The binder covers a surface of the Mobiluncus flagellar protein FlbD made of strands and short loops, where arginines lie among hydrophobic side chains. It is a nanobody, numbered sequentially along its chain, as is the target. Every structure and outcome here is computed, and however reasonable, none has been measured.

Target sequence: MIALKRLGGSEFVLNADLIERVESAPDTIIVMVDATRYIVEQTVTEVIELIREDRARLLARVEELIQEDNQKTTAPVQLSVAYSSPGKEE

Starting nanobody: DVQLVESGGGLVNPGGSLRLSCAASGRTSAILATGWFRQAPGKEREFVVAISDRGTTYDAVSLEGRFTISRDNAKNTVYLQINSLRPEDTAVYYCASSAVLNEEEVYEASEYDYWGQGTLVTVSS

Folding the sequences together gives this model.
Amino acid sequence: MIALKRLGGSEFVLNADLIERVESAPDTIIVMVDATRYIVEQTVTEVIELIREDRARLLARVEELIQEDNQKTTAPVQLSVAYSSPGKEE
Amino acid sequence: DVQLVESGGGLVNPGGSLRLSCAASGRTSAILATGWFRQAPGKEREFVVAISDRGTTYDAVSLEGRFTISRDNAKNTVYLQINSLRPEDTAVYYCASSAVLNEEEVYEASEYDYWGQGTLVTVSS
């Protein structure tokens, strides 16, 4: 999701994965896969950078979650066979 | 920014016709949709018709095709032709423009960024 501002209007949030293309004519026009069009205050370069940053943050968060899981599994924990067997009453 | 000026309002007899104009100035390349709304005394603002920058039109079904929108790109002007005028068509008519074209939201006043001051249409009773 990226935050944009419609030309002369309010901020809005857009799913960047649904962008078909971005044009300059001369203002920046975002064309969505469903044919919705937005004229925005950001330049084409700014839109590209917003998309790249959004993807970079997503990947960084994935790496953080992987590190968190590794820290949980690398603690001194022994697995045991003392878990409940199927069909055992509680 | 976009400025919109409506004109062409006035007093008309029932069954008559009237053409309203909406002249746009300023950053007119930022207009993806132009719409007409109206507000009768004591009522909420009501969608009438809209036209996209590519010429697609959007009508209010309840108005039975009596309202026709057109555009003259050379003059940056949008027209509203009102036919078979009725007393209930008495209202202030507003032109509005949007930097967004979403066919599901084109009828919503909240989707329009710039508004004219309005022009009064009075149909005698």

At the start, the binder's CDR3 pairs its backbone with the target strand running from Arg37 to Ile39 and also reaches the target's Arg6. CDR1 touches that strand and the loop residues Leu7 and Asp27, while CDR2 meets Arg37. Each mutant is compared with the template, the best design so far.

What do the CDR3 mutations Leu101Asp, Asn102Ser and Tyr107His do?

Prediction: The mutant is favored by the calculation and becomes the template. Asp101 keeps leucine's backbone hydrogen bond to the target's Arg37, adding packing and a salt bridge. Residue 102 still rests on the target's Thr36, and 107 has no lasting contact either way. The new charge pair is the likeliest source of the gain, though it is not tested alone.

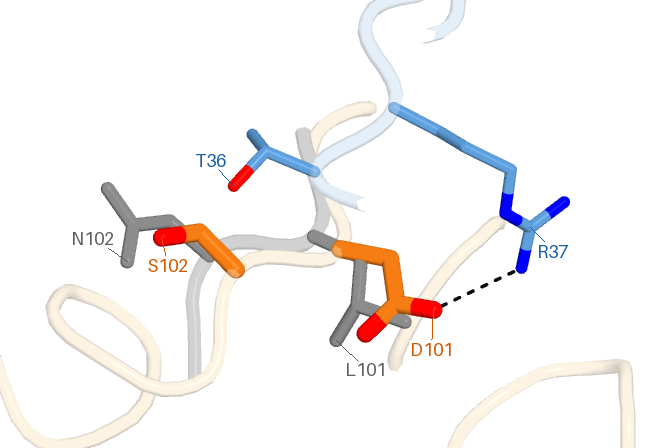
Leu101Asp and Asn102Ser beside Thr36 and Arg37, with old side chains gray, new ones orange and target residues blue. Each close-up shows one of several predicted models, with close polar atoms joined by dashes; the description keeps to bonds found in a majority of the models.

How does Arg54Phe fare with the reversions Asp101Leu and Ser102Asn?

Prediction: Computed binding goes down sharply. In CDR2, Phe54 still packs against the target's Arg37 and removes a positive charge near Arg21 and Arg37, while the binder's Ser29 gains a hydrogen bond to the target's Asp27. Leu101, however, gives up the salt bridge to Arg37, which may outweigh both.

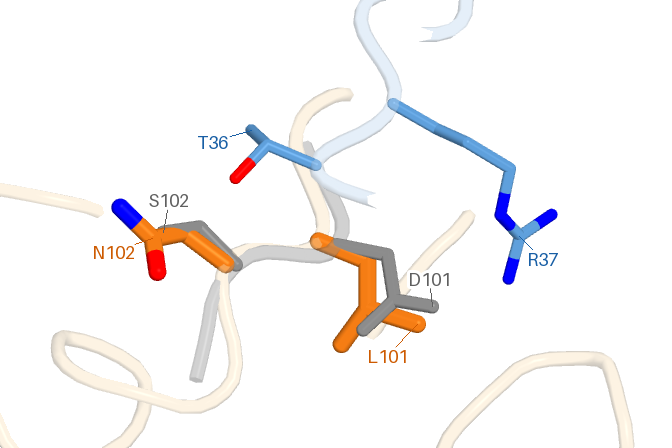
Asp101Leu and Ser102Asn with the target's Thr36 and Arg37.

What follows from Arg27Met, Arg54Glu and Ser102Tyr?

Prediction: The mutant ranks far lower, with no reliable docked structure. In the template, the binder's Arg27 lies against the target's Leu7 and forms a salt bridge with Asp27, which methionine cannot do. Glu54 would seem to suit the nearby target arginines, but tyrosine may be too large beside Thr36. The cause is unresolved.

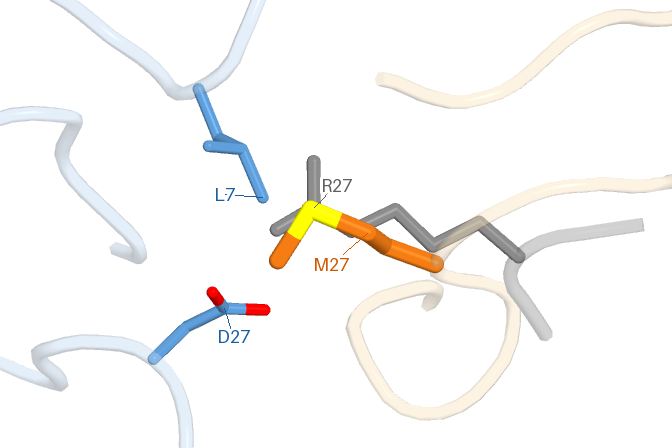
Arg27Met near the target's Leu7 and Asp27.

What is the effect of Leu32Phe with Glu111Asp?

Prediction: It is strongly negative, and the binder's placement becomes uncertain. Leu32 in CDR1 lies across the target's Arg37, Tyr38 and Ile39, where a rigid ring may not fit. Glu111 in CDR3 holds the target's Arg6 by a salt bridge and a backbone hydrogen bond, and the shorter aspartate may fall out of reach.

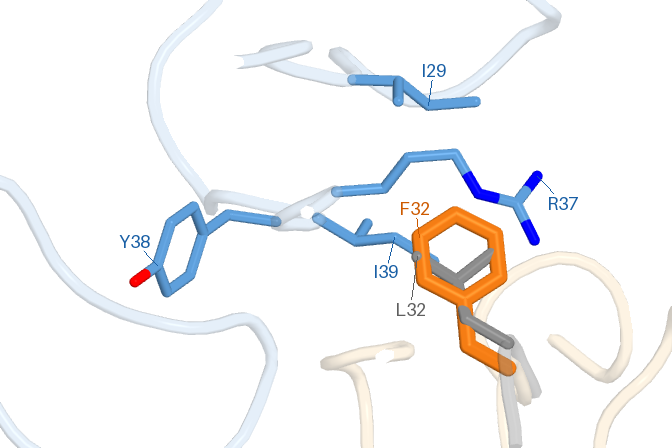
Leu32Phe with the target's Ile29, Arg37, Tyr38 and Ile39.

How does Leu32Gln paired with Asp101Gly compare?

Prediction: The pair is expected to hurt badly, and no trustworthy complex emerges. Glutamine puts a polar amide where leucine packs on the target strand. Glycine removes the carboxylate facing the target's Arg37 and may loosen the paired backbone.

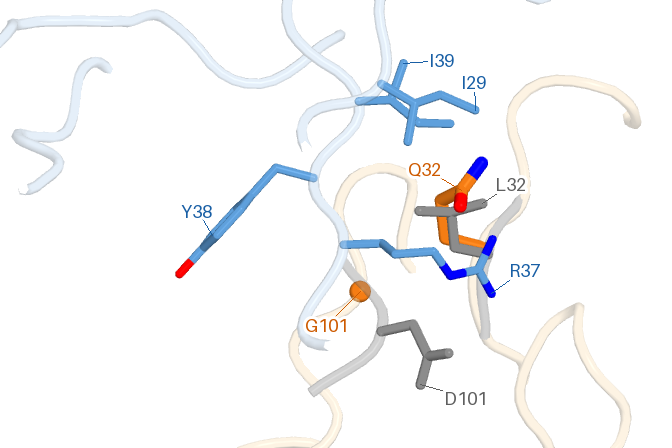
Leu32Gln and Asp101Gly, laid onto the template's pose, with the target's Ile29 and Arg37 to Ile39.

What happens with Val100Thr and Asp101Leu in CDR3?

Prediction: The calculation strongly disfavors them. Thr100 keeps valine's packing on the target's Tyr38 and adds a hydrogen bond to Arg6, but the binder's Glu111 and Asp113 lose their hold on that arginine. Leu101 also forfeits the salt bridge to Arg37. A new hydrogen bond seems poor compensation for the lost charge pairs.

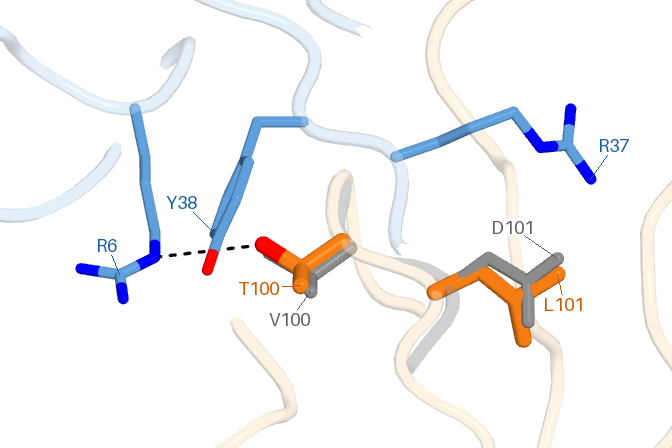
Val100Thr and Asp101Leu with the target's Arg6, Arg37 and Tyr38.

Where do Leu32Asp, Asp53Glu and Ala99Phe leave the design?

Prediction: It ranks far below the template, without a dependable binding mode. Asp32 brings charge to a hydrophobic contact, and Glu53 lengthens the CDR2 side chain that pairs with the target's Arg37. Ala99 hydrogen-bonds backbone to backbone with the target's Ile39, a close approach that phenylalanine could obstruct.

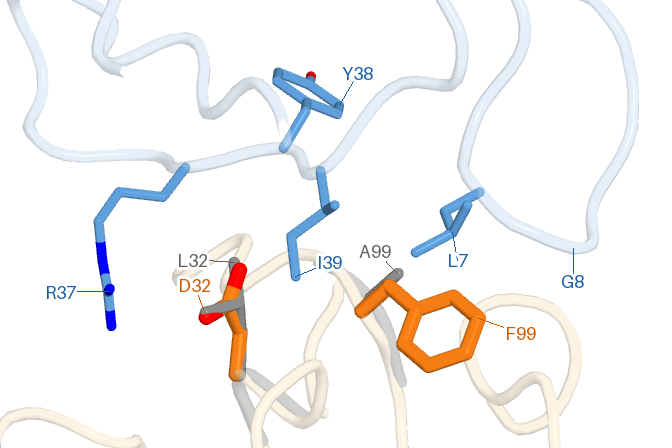
Ala99Phe and Leu32Asp, laid onto the template's pose, with the target's Leu7, Gly8 and Arg37 to Ile39.

What comes of Ser29His, Asp113Tyr and Tyr114His?

Prediction: Computed binding goes down. In CDR1, His29 turns a marginal contact into packing on the target's Pro26 and a hydrogen bond to Asp27, and the binder's Glu105 gains a hydrogen bond to Tyr38. In CDR3, Tyr113 trades a salt bridge with the target's Arg6 for packing on Arg6, Gly8 and Gly9. His114 loses tyrosine's faint touch on Gly8, and Glu111 loses its backbone hydrogen bond to Arg6. The weaker polar hold on Arg6 probably outweighs the additions.

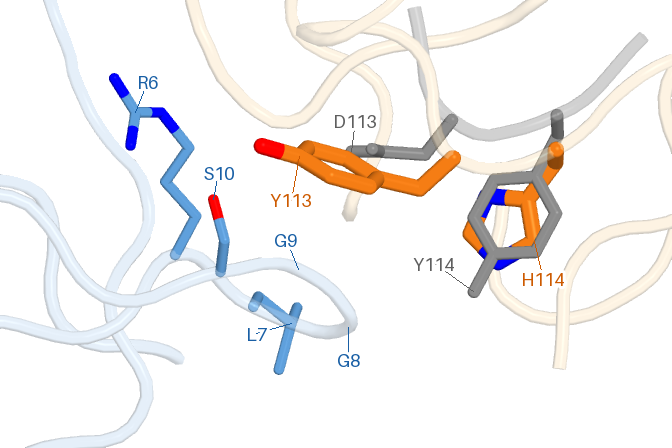
Asp113Tyr and Tyr114His beside the target stretch from Arg6 to Ser10.

What do Arg27Ile in CDR1 and Glu105Leu in CDR3 do?

Prediction: The mutant ranks higher and becomes the template. Ile27 gives up arginine's contacts with the target's Leu7 and Asp27, while Leu105 merely grazes Tyr38, where glutamate had no lasting contact. Elsewhere, the binder's Ala99 now packs on Arg6, Ser102 hydrogen-bonds to Thr36, and Tyr114 hydrogen-bonds to the Gly8 backbone. The mutated residues' own contacts do not explain the gain; CDR3 may simply settle better.

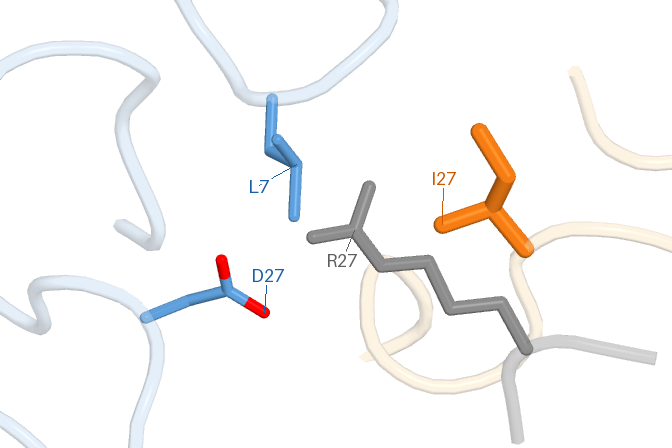
Arg27Ile near the target's Leu7 and Asp27.

How do Val100Tyr and Leu105Tyr fare?

Prediction: They are expected to hurt greatly, leaving the docking uncertain. Val100 fits against the target's Arg6 and Tyr38, between the binder residues that pair with the strand. A tyrosine there could pry the backbones apart, although the ring at the more peripheral 105 may contribute.

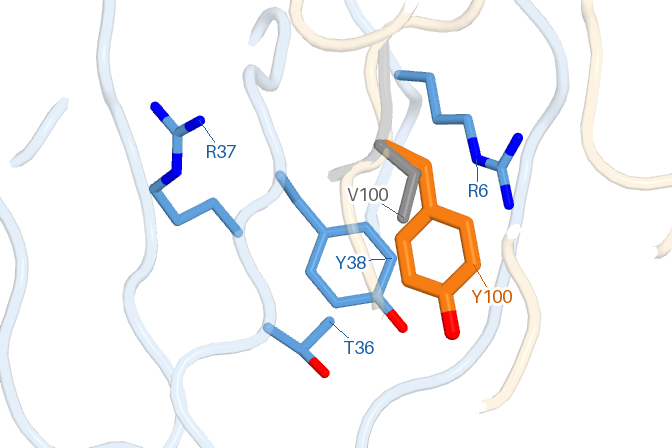
Val100Tyr with the target's Arg6, Thr36, Arg37 and Tyr38.

What is the effect of Asp53Pro with Tyr114Ile?

Prediction: The effect is strongly negative, and no convincing complex forms. Proline cannot keep the salt bridge to the target's Arg37 and constrains the CDR2 backbone. Isoleucine lacks the ring and hydroxyl with which Tyr114 can cover the target's Gly8 and bond to its backbone.

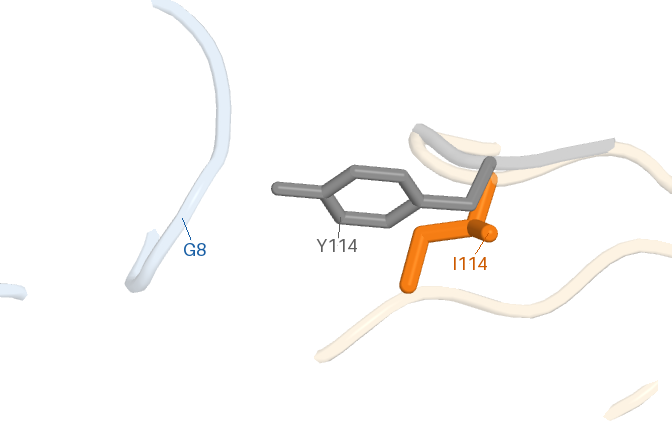
Tyr114Ile, laid onto the template's pose, beside the target's Gly8.

What happens with Ser52His, Arg54Lys and Val100Ala?

Prediction: The mutant is heavily disfavored by the calculation and cannot be placed reliably. His52 adds bulk where serine just brushes the target's Arg37, and Lys54 keeps the charge but loses arginine's flat end. Ala100 offers less surface to Arg6 and Tyr38. Any of these could matter.

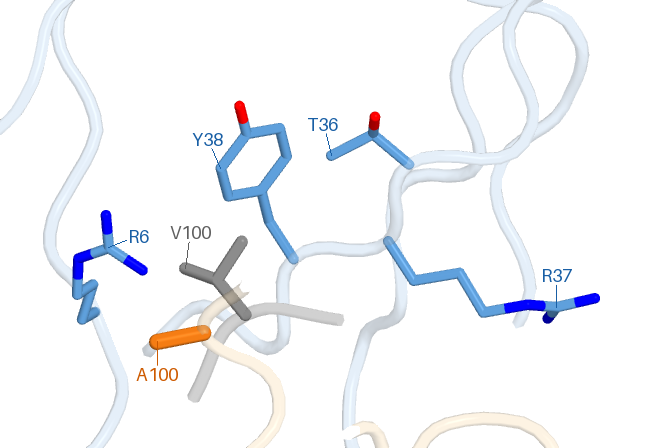
Val100Ala with the target's Arg6, Thr36, Arg37 and Tyr38.

How do Leu32Ile, Asp53Ser and Ala99Ser compare with the template?

Prediction: Computed binding drops steeply, and the binder's position is ill defined. Ile32 changes the branching of the side chain on the target strand, Ser53 removes a charge partner of Arg37, and Ser99 adds a hydroxyl where alanine packs on Arg6. These modest changes may add up.

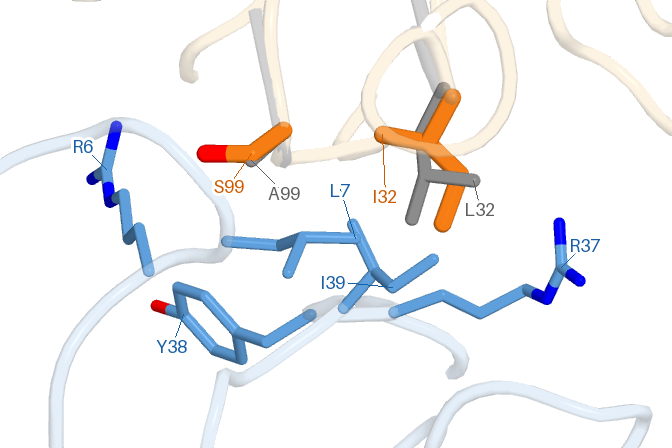
Ala99Ser and Leu32Ile with the target's Arg6, Leu7 and Arg37 to Ile39.

What follows from Arg54Tyr and Ser98Gly?

Prediction: This pair ranks much lower and yields no credible docking. Tyrosine replaces the arginine resting on the target's Arg37, while glycine replaces a CDR3 serine that hardly reaches Arg6. The old contacts explain little, though glycine may make the loop too flexible.

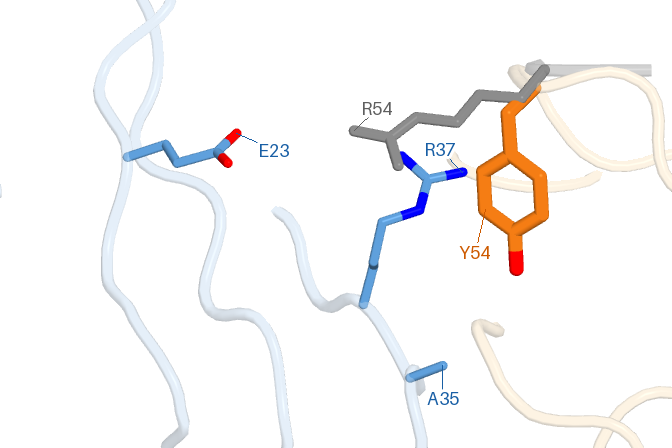
Arg54Tyr, laid onto the template's pose, with the target's Glu23, Ala35 and Arg37.

What do Asp101Leu, Ser102Asn and His107Lys do?

Prediction: Their effect is markedly negative. Leu101 keeps the backbone bond to the target's Arg37 but loses the packing and salt bridge, and Asn102 touches Thr36 without serine's hydrogen bond. Residue 107 stays out of steady contact. The binder's Ile27 gains packing on Leu7, while Ala99 leaves Arg6. Every return to Leu101 ranks far lower, which suggests that the carboxylate matters.

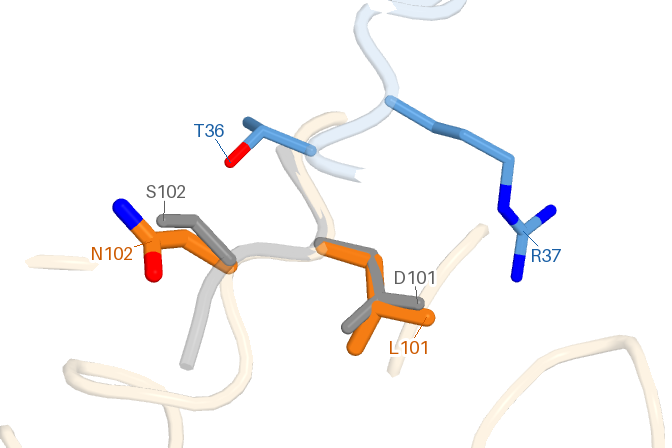
Asp101Leu and Ser102Asn beside the target's Thr36 and Arg37.

Where do Leu32Ile and Arg54Gly leave the design?

Prediction: The calculation strongly disfavors it. Ile32 reaches only the target's Ile39, losing leucine's packing on Arg37 and Tyr38. Gly54 removes the like charge near Arg21 and Arg37, but also the packing on Arg37. Uncovering this strand probably costs more than relieving the repulsion returns.

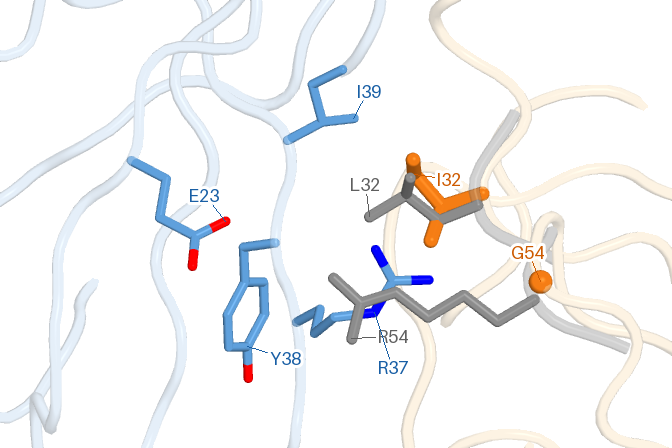
Leu32Ile and Arg54Gly with the target's Glu23 and Arg37 to Ile39.

What comes of Ser29Lys, Asp53Phe and Ser98Asp?

Prediction: They are expected to hurt severely, and the complex is no longer modelled with confidence. Lys29 replaces a serine that hydrogen-bonds to the target's Asp27, and Asp98 sits near Arg6, so both look complementary in charge. Phe53, however, cannot form the salt bridge to Arg37, making it a plausible cause.

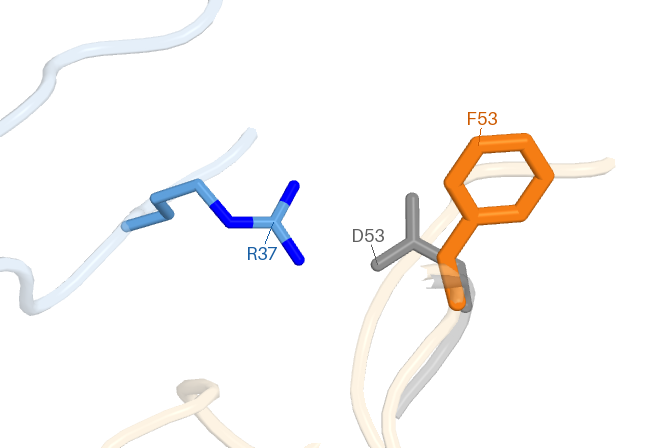
Asp53Phe, laid onto the template's pose, beside the target's Arg37.

The best design overall carries Arg27Ile, Leu101Asp, Asn102Ser, Glu105Leu and Tyr107His. Its computed binding ranks far above the start, and its interface is predicted with moderate confidence.

Final nanobody: DVQLVESGGGLVNPGGSLRLSCAASGITSAILATGWFRQAPGKEREFVVAISDRGTTYDAVSLEGRFTISRDNAKNTVYLQINSLRPEDTAVYYCASSAVDSEELVHEASEYDYWGQGTLVTVSS

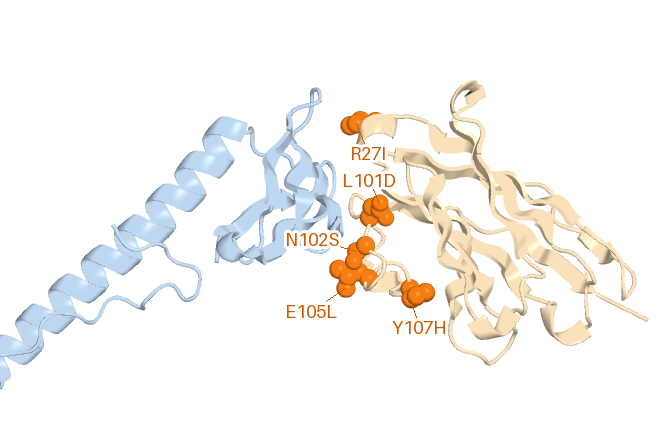
The whole final complex, with the target pale blue, the binder pale orange and side chains that differ from the start as orange spheres.

Since every mutant combines mutations, the preferences at single positions are inferences. The predictions favor acidic partners for the target's arginines: Asp53 and Asp101 for Arg37, and Glu111 and Asp113 for Arg6. They also favor CDR3 backbone pairing with the target strand through residues 99 and 101, with a small alanine at 99 and a compact, nonpolar valine at 100. Leucine at 32 suits the surface from Arg37 to Ile39. At the edges, the binder's Ser29, Ser102 and Tyr114 supply hydrogen bonds to the target's Asp27, Thr36 and Gly8, and Ala30 packs on Leu7.

The predictions argue against removing those acids, putting rings at 99 or 100, or changing the shape or polarity of residue 32. Arg54 is best kept despite its positive neighbors, as no mutant replacing it ranks higher. Positions 27, 105 and 107 make little direct contact in the final model and accept the side chains carried forward.